Scientist: The starting design is an antibody Fv against a PRC-barrel protein from Rhodospirillales.

The target sequence is: MSASMTNNTTNGSITTGMTDKHDLISSDKVEGTSVYSPSGEKLGTVKYFMVDKISGDVAYVVMSFGGFLGMGNSYHPLPWKNLHYDKDRGGYIVALTREQLEAAPAYAEDTSPDWTNSQYGSQVDTYYGDLPKM

The starting Fv is: VH: QVQLQQWGAGLLKPSETLSLTCAVYGGSISDYILSWIRQPPGKGLEWIGEIFFGEITNYNPSLKSRVTMSVDTSKNQFSLKVSSVTAADTAVYFCARTLLGKTMKEVWGKGTTVTVSS VL: QSVLTQPPSASGTPGQRVSISCSGSSSNIGSRSVWWYQQLPGTAPKLLIFQNNKRPSGVPDRFSGSKSGTSASLAISGLRSEDEADYYCAARDASLNAMVFGTGTKVTVL

Structure prediction before any mutation:
Amino acid sequence: MSASMTNNTTNGSITTGMTDKHDLISSDKVEGTSVYSPSGEKLGTVKYFMVDKISGDVAYVVMSFGGFLGMGNSYHPLPWKNLHYDKDRGGYIVALTREQLEAAPAYAEDTSPDWTNSQYGSQVDTYYGDLPKM
Amino acid sequence: QVQLQQWGAGLLKPSETLSLTCAVYGGSISDYILSWIRQPPGKGLEWIGEIFFGEITNYNPSLKSRVTMSVDTSKNQFSLKVSSVTAADTAVYFCARTLLGKTMKEVWGKGTTVTVSS
Amino acid sequence: QSVLTQPPSASGTPGQRVSISCSGSSSNIGSRSVWWYQQLPGTAPKLLIFQNNKRPSGVPDRFSGSKSGTSASLAISGLRSEDEADYYCAARDASLNAMVFGTGTKVTVL
Repeated sequence: MSASMTNNTTNGSITTGMTDKHDLISSDKVEGTSVYSPSGEKLGTVKYFMVDKISGDVAYVVMSFGGFLGMGNSYHPLPWKNLHYDKDRGGYIVALTREQLEAAPAYAEDTSPDWTNSQYGSQVDTYYGDLPKM
Repeated sequence: QVQLQQWGAGLLKPSETLSLTCAVYGGSISDYILSWIRQPPGKGLEWIGEIFFGEITNYNPSLKSRVTMSVDTSKNQFSLKVSSVTAADTAVYFCARTLLGKTMKEVWGKGTTVTVSS
Repeated sequence: QSVLTQPPSASGTPGQRVSISCSGSSSNIGSRSVWWYQQLPGTAPKLLIFQNNKRPSGVPDRFSGSKSGTSASLAISGLRSEDEADYYCAARDASLNAMVFGTGTKVTVL
């Protein structure tokens, strides 16, 4: 009893040798995480999360998809429930092809949608609700 | 123009395994949703399952224990197996390929009649 | 139950408007898009409407779809003899992680 509770700390830091935190990411580190198709094609990178202020749940992952040279990137909200994190690739997998991504709801880097408009979120959810879930 | 051709054994005895194949002509199967749907005589449509990206499957929960779908990318084909058939599995079986892209595209096979003897 | 409910039949004369209802639940129509299929006699189903109200290329604009709550409707305006067919709604069901079809409606042109 006392041995397992007392032997874990060596020098005054948080007990670290038995803490598993590789499944967590700080919110300021999410930008740049890769997003892939199941075939391994990189579709884009995470820009930010949309988090529900009341529940704390991630509702959407906003992916940046490269724009044309001299034009801004397209931002693509991906419903959280459509994503799967792959530890081997170090990024998220979503069941999209590049063609499906081009047809999905998106906004320009400098033109955020009105997320308080229930119609916009519904449009996103409708599109991605048609994808098979992994 | 994409066409789906399907084939397989049309007459089975109870407890046998139904095996159907669908070949895609004029297009690929990669990056598409590939589905099987059946229709018992005089009845409505029943979704059997889907396979996508060659290996990821979702099956109708009522059939899941008996159903296996697979893809053969070298032949541009996908297949359905239903084990332990009974008369309730008598139906026309359809394959379909769906693209959720800029334009919604879906192509169906013409159907294969499967009869399980009583 | 895991099936979408439709009336078994509907009828009209040429030029009339016919509506077909499709009733589901919060786990399917209430949270997912509705698809409609036309099945002409002796043929495979053909996609008629996707994402509640959108038509694939080649589908006439006299076919229209709508959705409210856990129910959806297909309307056929300007009914024609070639519209005589079976019609099925479909939607994904989140709790089943599956596609579910409606019970089907036979449309007869009188």

How does it sit on the target?

Colleague: It has no reliably predicted placement. Every structure and outcome here is computed, and none comes from an assay. H: and L: mark the binder's heavy and light chains, and unprefixed residues are the target's. Numbering runs sequentially along each chain. Each mutant is built on and compared with the baseline, the best design so far.

Scientist: If the H:D31N/H:I33W mutant were made, would it lose grip on the target?

Colleague: Yes, its predicted grip loosens, so neither change is kept. They remove a charge and add a bulky ring in CDR-H1. Neither design is reliably placed, so contacts can't explain the decline.

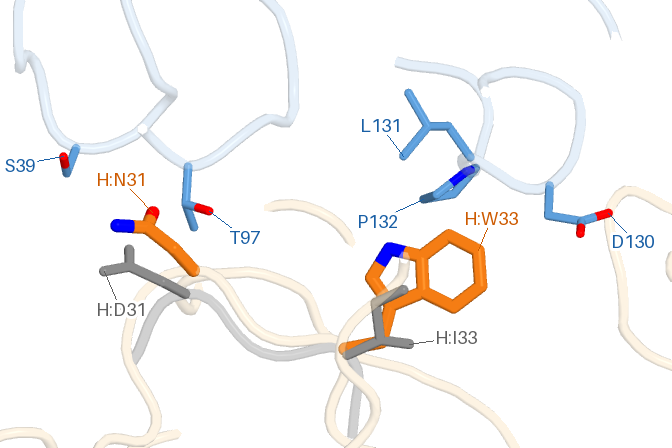
H:D31N/H:I33W near Thr97 and Pro132, with old side chains gray, new ones orange and target residues blue. Here and below, any dashes link polar atoms that lie close in one sampled model; a bond that most other predictions lack is treated as absent in the text.

Scientist: How would you categorise H:L100I?

Colleague: As strongly affinity-enhancing in the prediction, and it becomes the baseline. The Fv now has a definite placement, with H:Ile100 in CDR-H3 resting against Gln100 and Leu131. Isoleucine is hydrophobic like leucine but branches nearer the backbone, which may help shape the loop.

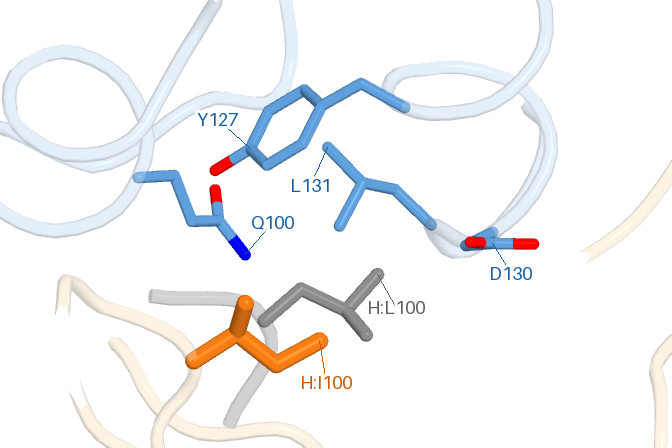
H:L100I with Gln100, Tyr127, Asp130 and Leu131.

Scientist: After H:L99H/L:N97W, how well does it bind?

Colleague: It is expected to bind less well, so the baseline stays. H:Leu99 in CDR-H3 lies against Glu99, whereas histidine finds no lasting partner. In CDR-L3, tryptophan meets Lys133 just as asparagine does. H:Lys102 also loses Glu102, and L:Arg92 loses Pro132. Either change could be responsible.

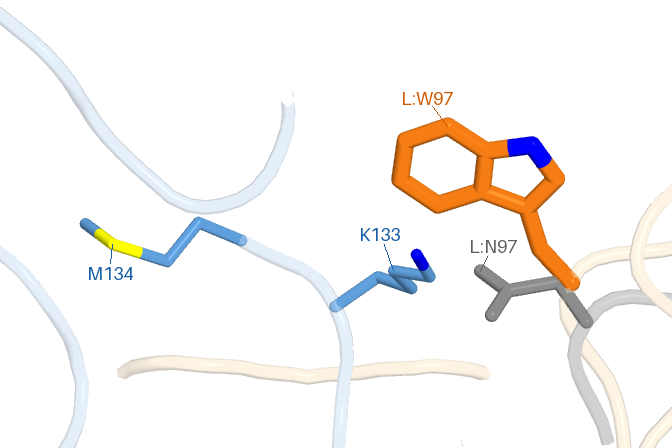
L:N97W beside Lys133 and Met134.

Scientist: What's the verdict on H:F53T?

Colleague: Unfavorable, with much weaker predicted binding, so it is dropped. H:Phe53 in CDR-H2 covers Ser37, Pro38, Ala95, Leu96 and Thr97, while threonine only grazes Pro38 and Thr97. It seems too small to span these two target loops. Neighbouring H:Glu55 and H:Ile56 gain contacts, but L:Arg32 and L:Ser33 lose their hydrogen bonds to Gly129 and Asp130.

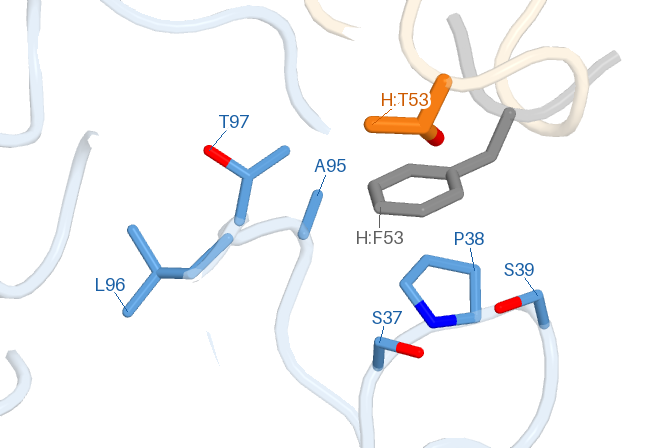
H:F53T with Ser37, Pro38, Ala95, Leu96 and Thr97.

Scientist: Could H:F52H/H:G101I give a tighter hold?

Colleague: No, the modelled hold is far looser, and both are discarded. H:Phe52 in CDR-H2 touches Ala95, Thr97 and Pro132, but the smaller, more polar histidine keeps only Pro132. In CDR-H3, H:Gly101 just brushes Glu99 and Ala103, and isoleucine presses against Glu99. H:Phe53 loses Ser37 and H:Lys102 loses Glu102. Reduced ring coverage or a stiffer loop could each contribute.

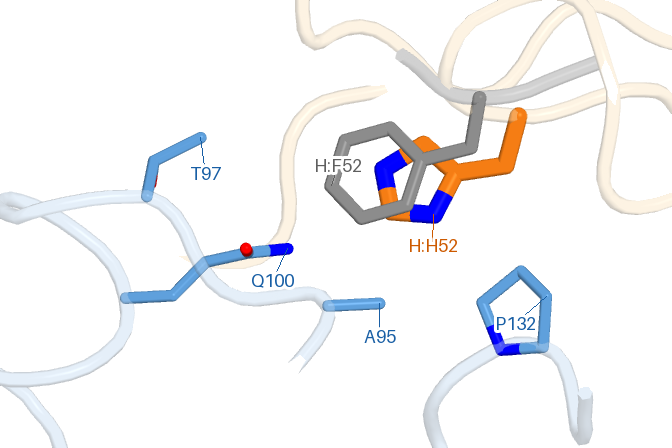
H:F52H with Ala95, Thr97, Gln100 and Pro132.

Scientist: Should I expect H:I56V/H:K102H to boost binding?

Colleague: No, expect a steep decline, which leaves the baseline in place. There, H:Ile56 in CDR-H2 meets Met134, and H:Lys102 in CDR-H3 lies along Glu102 and Ala103. The mutant has no dependable placement. Shortening a hydrophobic side chain and largely removing a positive charge beside a glutamate are both plausible costs.

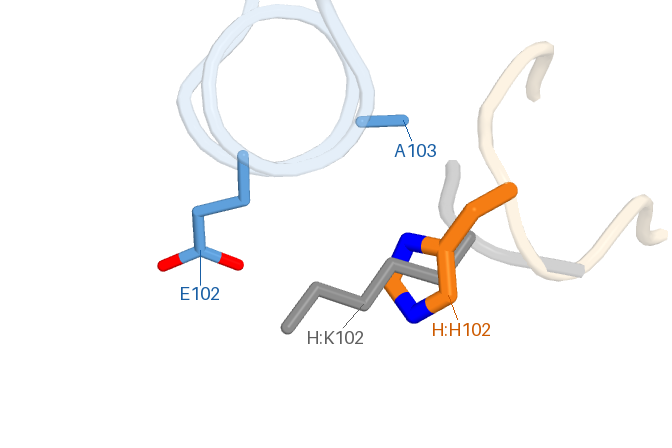
H:K102H, overlaid on the baseline's pose, beside Glu102 and Ala103.

Scientist: Would the H:E50S mutant lose grip?

Colleague: Yes, its computed grip loosens greatly, so glutamate stays. H:Glu50 in CDR-H2 reaches Pro132, while the shorter serine makes no consistent contact. The Fv shifts, and L:Arg92 loses its hydrogen bond to the Asp130 backbone and its contacts with Leu131 and Pro132. The glutamate may help position that arginine.

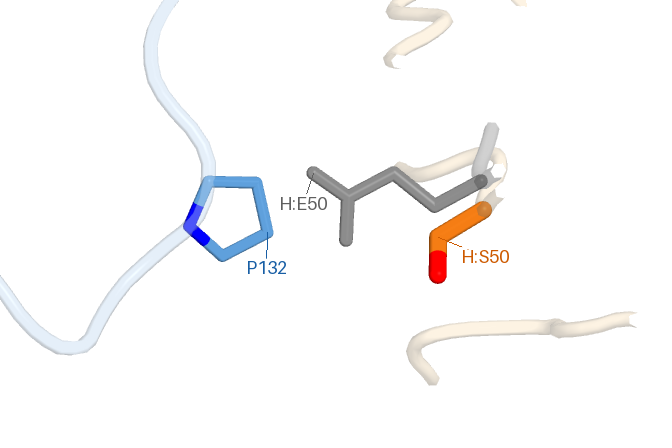
H:E50S beside Pro132.

Scientist: Which category does H:F52W/L:R92Y fall into?

Colleague: It is predicted to be strongly affinity-reducing and isn't kept. The Fv no longer settles into a clear position. Tryptophan may crowd the place H:Phe52 occupies among Ala95, Thr97 and Pro132. Tyrosine may fail to replace L:Arg92 in CDR-L3, whose long side chain follows Asp130 through Pro132 and hydrogen-bonds to the backbone. The two effects can't be separated.

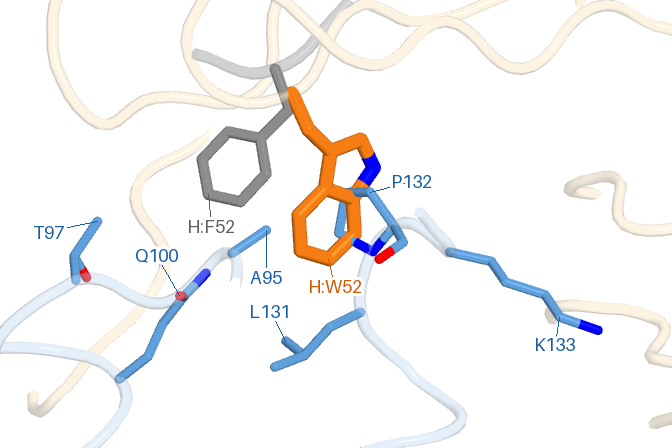
H:F52W, overlaid on the baseline's pose, with Ala95, Thr97 and Pro132.

Scientist: How well does it bind after H:F53W?

Colleague: Probably far less well, by the prediction, so phenylalanine remains. Tryptophan touches the same Ser37, Pro38, Ala95, Leu96 and Thr97, so the contacts don't explain the loss. Perhaps the larger ring fits only with strain.

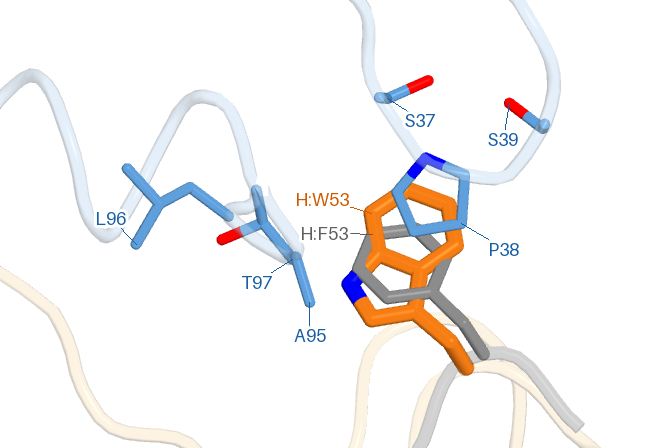
H:F53W with Ser37, Pro38, Ala95, Leu96 and Thr97.

Scientist: What's the verdict on H:F53L/H:I100L?

Colleague: Unfavorable: predicted binding is weaker, and the baseline stands. H:Leu53 keeps Pro38, Ala95 and Leu96 but misses Ser37 and Thr97, suggesting that it covers only the hydrophobic part of the ring's site. H:Leu100, the starting residue again, keeps Leu131, adds Asp130 and trades packing against Gln100 for a hydrogen bond from its own backbone. H:Ile56 gains Ala95, while L:Arg92 loses Leu131. Since this mutant has a definite placement, isoleucine isn't strictly required for one.

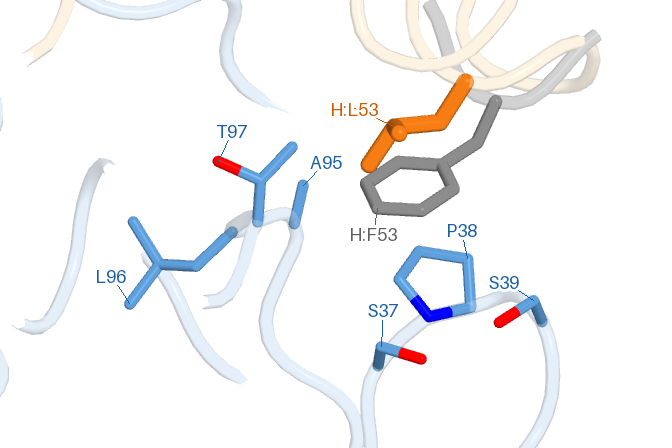
H:F53L with Ser37, Pro38, Ala95, Leu96 and Thr97.

Scientist: Could H:F52Y/L:N97G tighten the hold?

Colleague: No, the modelled hold stays similar, so the baseline is unchanged. Tyrosine preserves the ring's contacts with Ala95 and Pro132, loses Thr97 and hydrogen-bonds to Gln100. Glycine gives up most of L:Asn97's contact with Lys133, which H:Asn58 now touches, and H:Phe53 loses Ser37. Both changes may be harmless, or they may cancel.

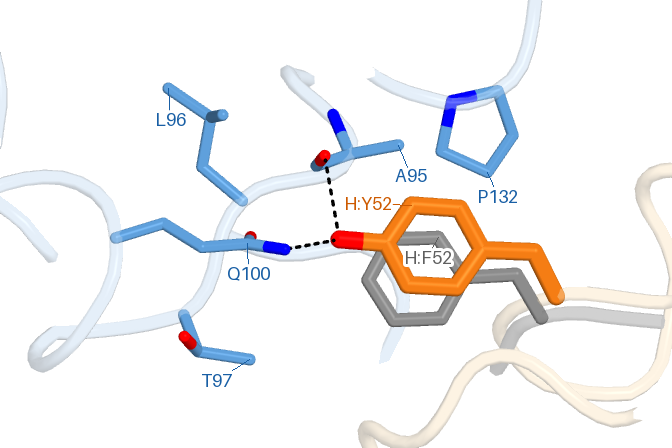
H:F52Y with Ala95, Thr97, Gln100 and Pro132.

Scientist: Should I expect a boost from H:F52I?

Colleague: No, expect a large decline, so it is set aside. With the ring that meets Ala95, Thr97 and Pro132 gone, the Fv can't be placed reliably. Hydrophobicity alone seems insufficient here. Flat aromatic faces often stack well on proline, which a branched side chain can't imitate.

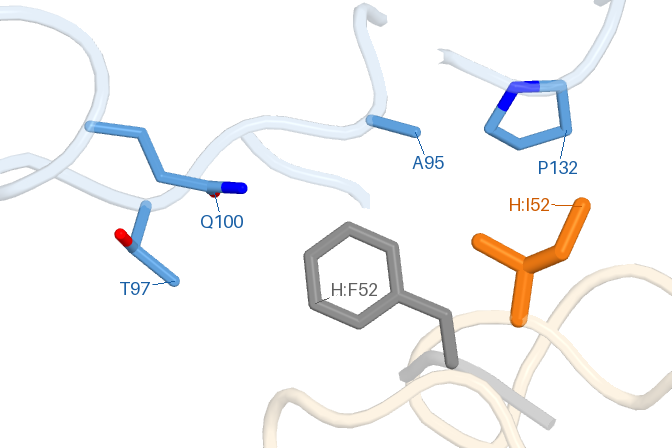
H:F52I with Ala95, Thr97, Gln100 and Pro132.

Scientist: If H:I56V/H:G101E were made, would it lose grip?

Colleague: Yes, its predicted grip loosens sharply, and neither change carries forward. No clear placement emerges. Valine may reach Met134 less well than isoleucine, while glutamate puts bulk and negative charge where glycine skims Glu99 and Ala103. Both mutants containing H:I56V fare badly, but each has a second change, so valine's share is unknown.

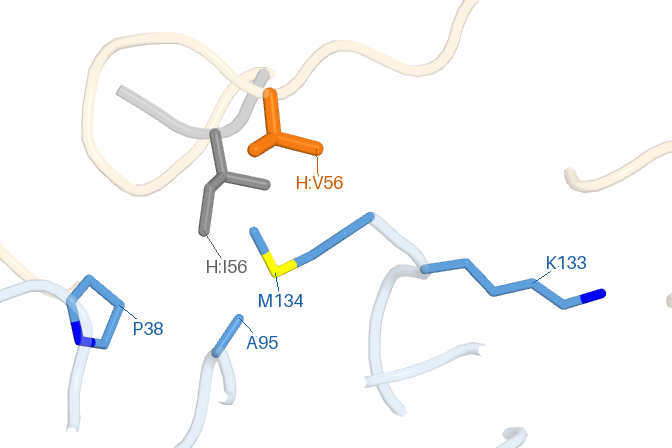
H:I56V with Pro38, Ala95, Lys133 and Met134.

Scientist: How would you categorise H:I33T?

Colleague: As affinity-enhancing in the prediction, and it joins H:L100I in the baseline. This CDR-H1 position touches Pro132 both before and after, and H:Leu99 gains a contact with Gln100. Threonine keeps isoleucine's branching in a smaller, more polar form, which may give CDR-H3 room to settle.

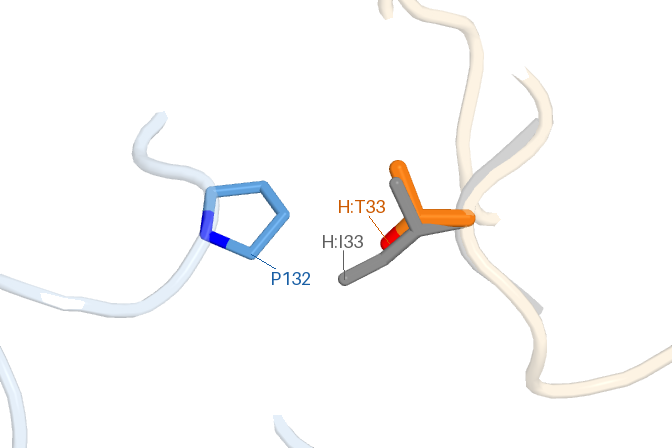
H:I33T beside Pro132.

Scientist: After H:T98Q/H:E106D, how well does it bind?

Colleague: It is expected to bind better, and both changes enter the baseline. Neither CDR-H3 position has a persistent target contact, before or after, but H:Ile100 gains one with Asp130. Lengthening one side chain and shortening another near the loop's base may adjust its shape, though neither change can be credited alone.

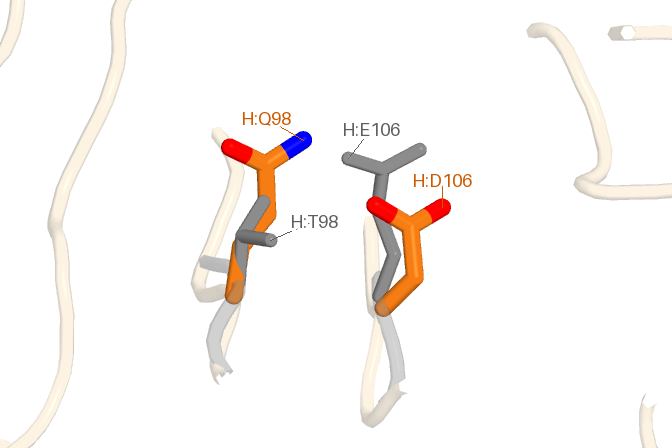
H:T98Q/H:E106D, with no target residue near enough to show.

Scientist: What's the verdict on H:I100Y?

Colleague: Unfavorable: computed binding is weaker, so isoleucine stays. In this baseline, H:Ile100 nestles against Tyr127, Asp130 and Leu131. Tyrosine keeps only Leu131 of these, adding Pro132 and a hydrogen bond from its backbone to Gln100. L:Asn97 gains a hydrogen bond to the Lys133 backbone, but H:Leu99 loses Glu99 and Gln100, and H:Phe53 loses Ser37. The ring may disturb more packing than the new bonds repay.

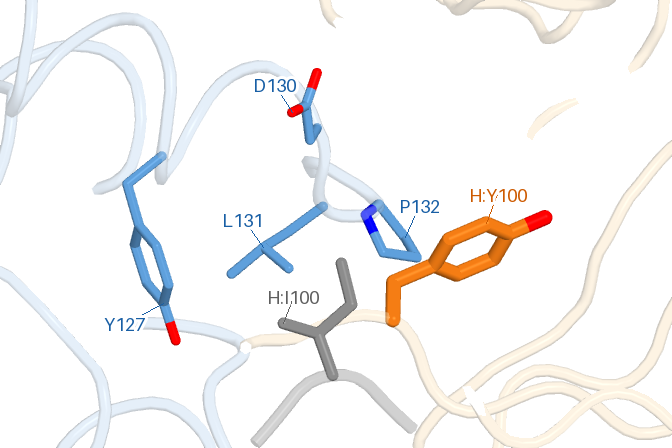
H:I100Y with Tyr127, Asp130, Leu131 and Pro132.

Scientist: Which design is best overall?

Colleague: The one carrying H:I33T/H:T98Q/H:L100I/H:E106D, with the light chain unchanged. Its predicted binding is far better than the start's, and its interface is modelled with confidence.

Its sequence is: VH: QVQLQQWGAGLLKPSETLSLTCAVYGGSISDYTLSWIRQPPGKGLEWIGEIFFGEITNYNPSLKSRVTMSVDTSKNQFSLKVSSVTAADTAVYFCARQLIGKTMKDVWGKGTTVTVSS VL: QSVLTQPPSASGTPGQRVSISCSGSSSNIGSRSVWWYQQLPGTAPKLLIFQNNKRPSGVPDRFSGSKSGTSASLAISGLRSEDEADYYCAARDASLNAMVFGTGTKVTVL

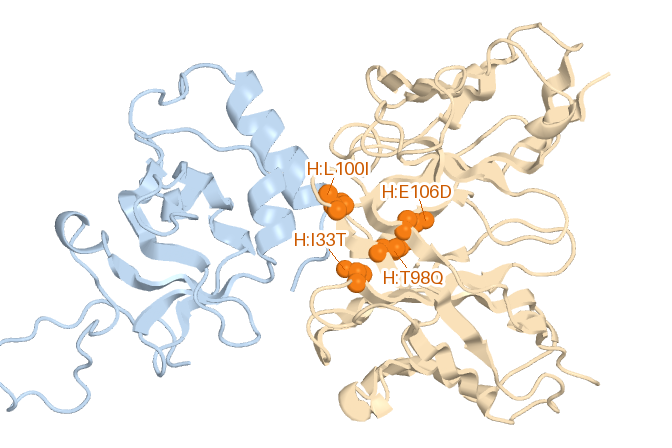
The final complex, with the target pale blue, the binder pale orange and side chains that differ from the start as orange spheres.

Scientist: So what does this target want from a binder?

Colleague: The predictions favor aromatic rings of moderate size in CDR-H2. H:Phe53 bridges the loops around Pro38 and Ala95, and H:Phe52 lies against Ala95 and Pro132, where tyrosine also appears tolerable. In CDR-H3 they favor branched hydrophobic side chains, with H:Ile100 against Tyr127, Asp130 and Leu131, and H:Leu99 against Glu99 and Gln100. H:Lys105 adds a salt bridge to Glu99, and the pair H:Gln98 and H:Asp106 seems to help indirectly.

Along Gly129 to Lys133, the favored design supplies hydrogen bonds from L:Arg32, L:Ser33, L:Arg92 and H:Asn58, while compact H:Thr33 and long H:Glu50 meet Pro132.

The predictions argue against shrinking or enlarging H:Phe53, swapping H:Phe52 for a branched side chain, cutting H:Glu50 back to serine, or putting tyrosine in place of H:Ile100. Bulk at H:Gly101 and a shorter side chain at H:Ile56 also look risky, though that evidence comes only from paired changes.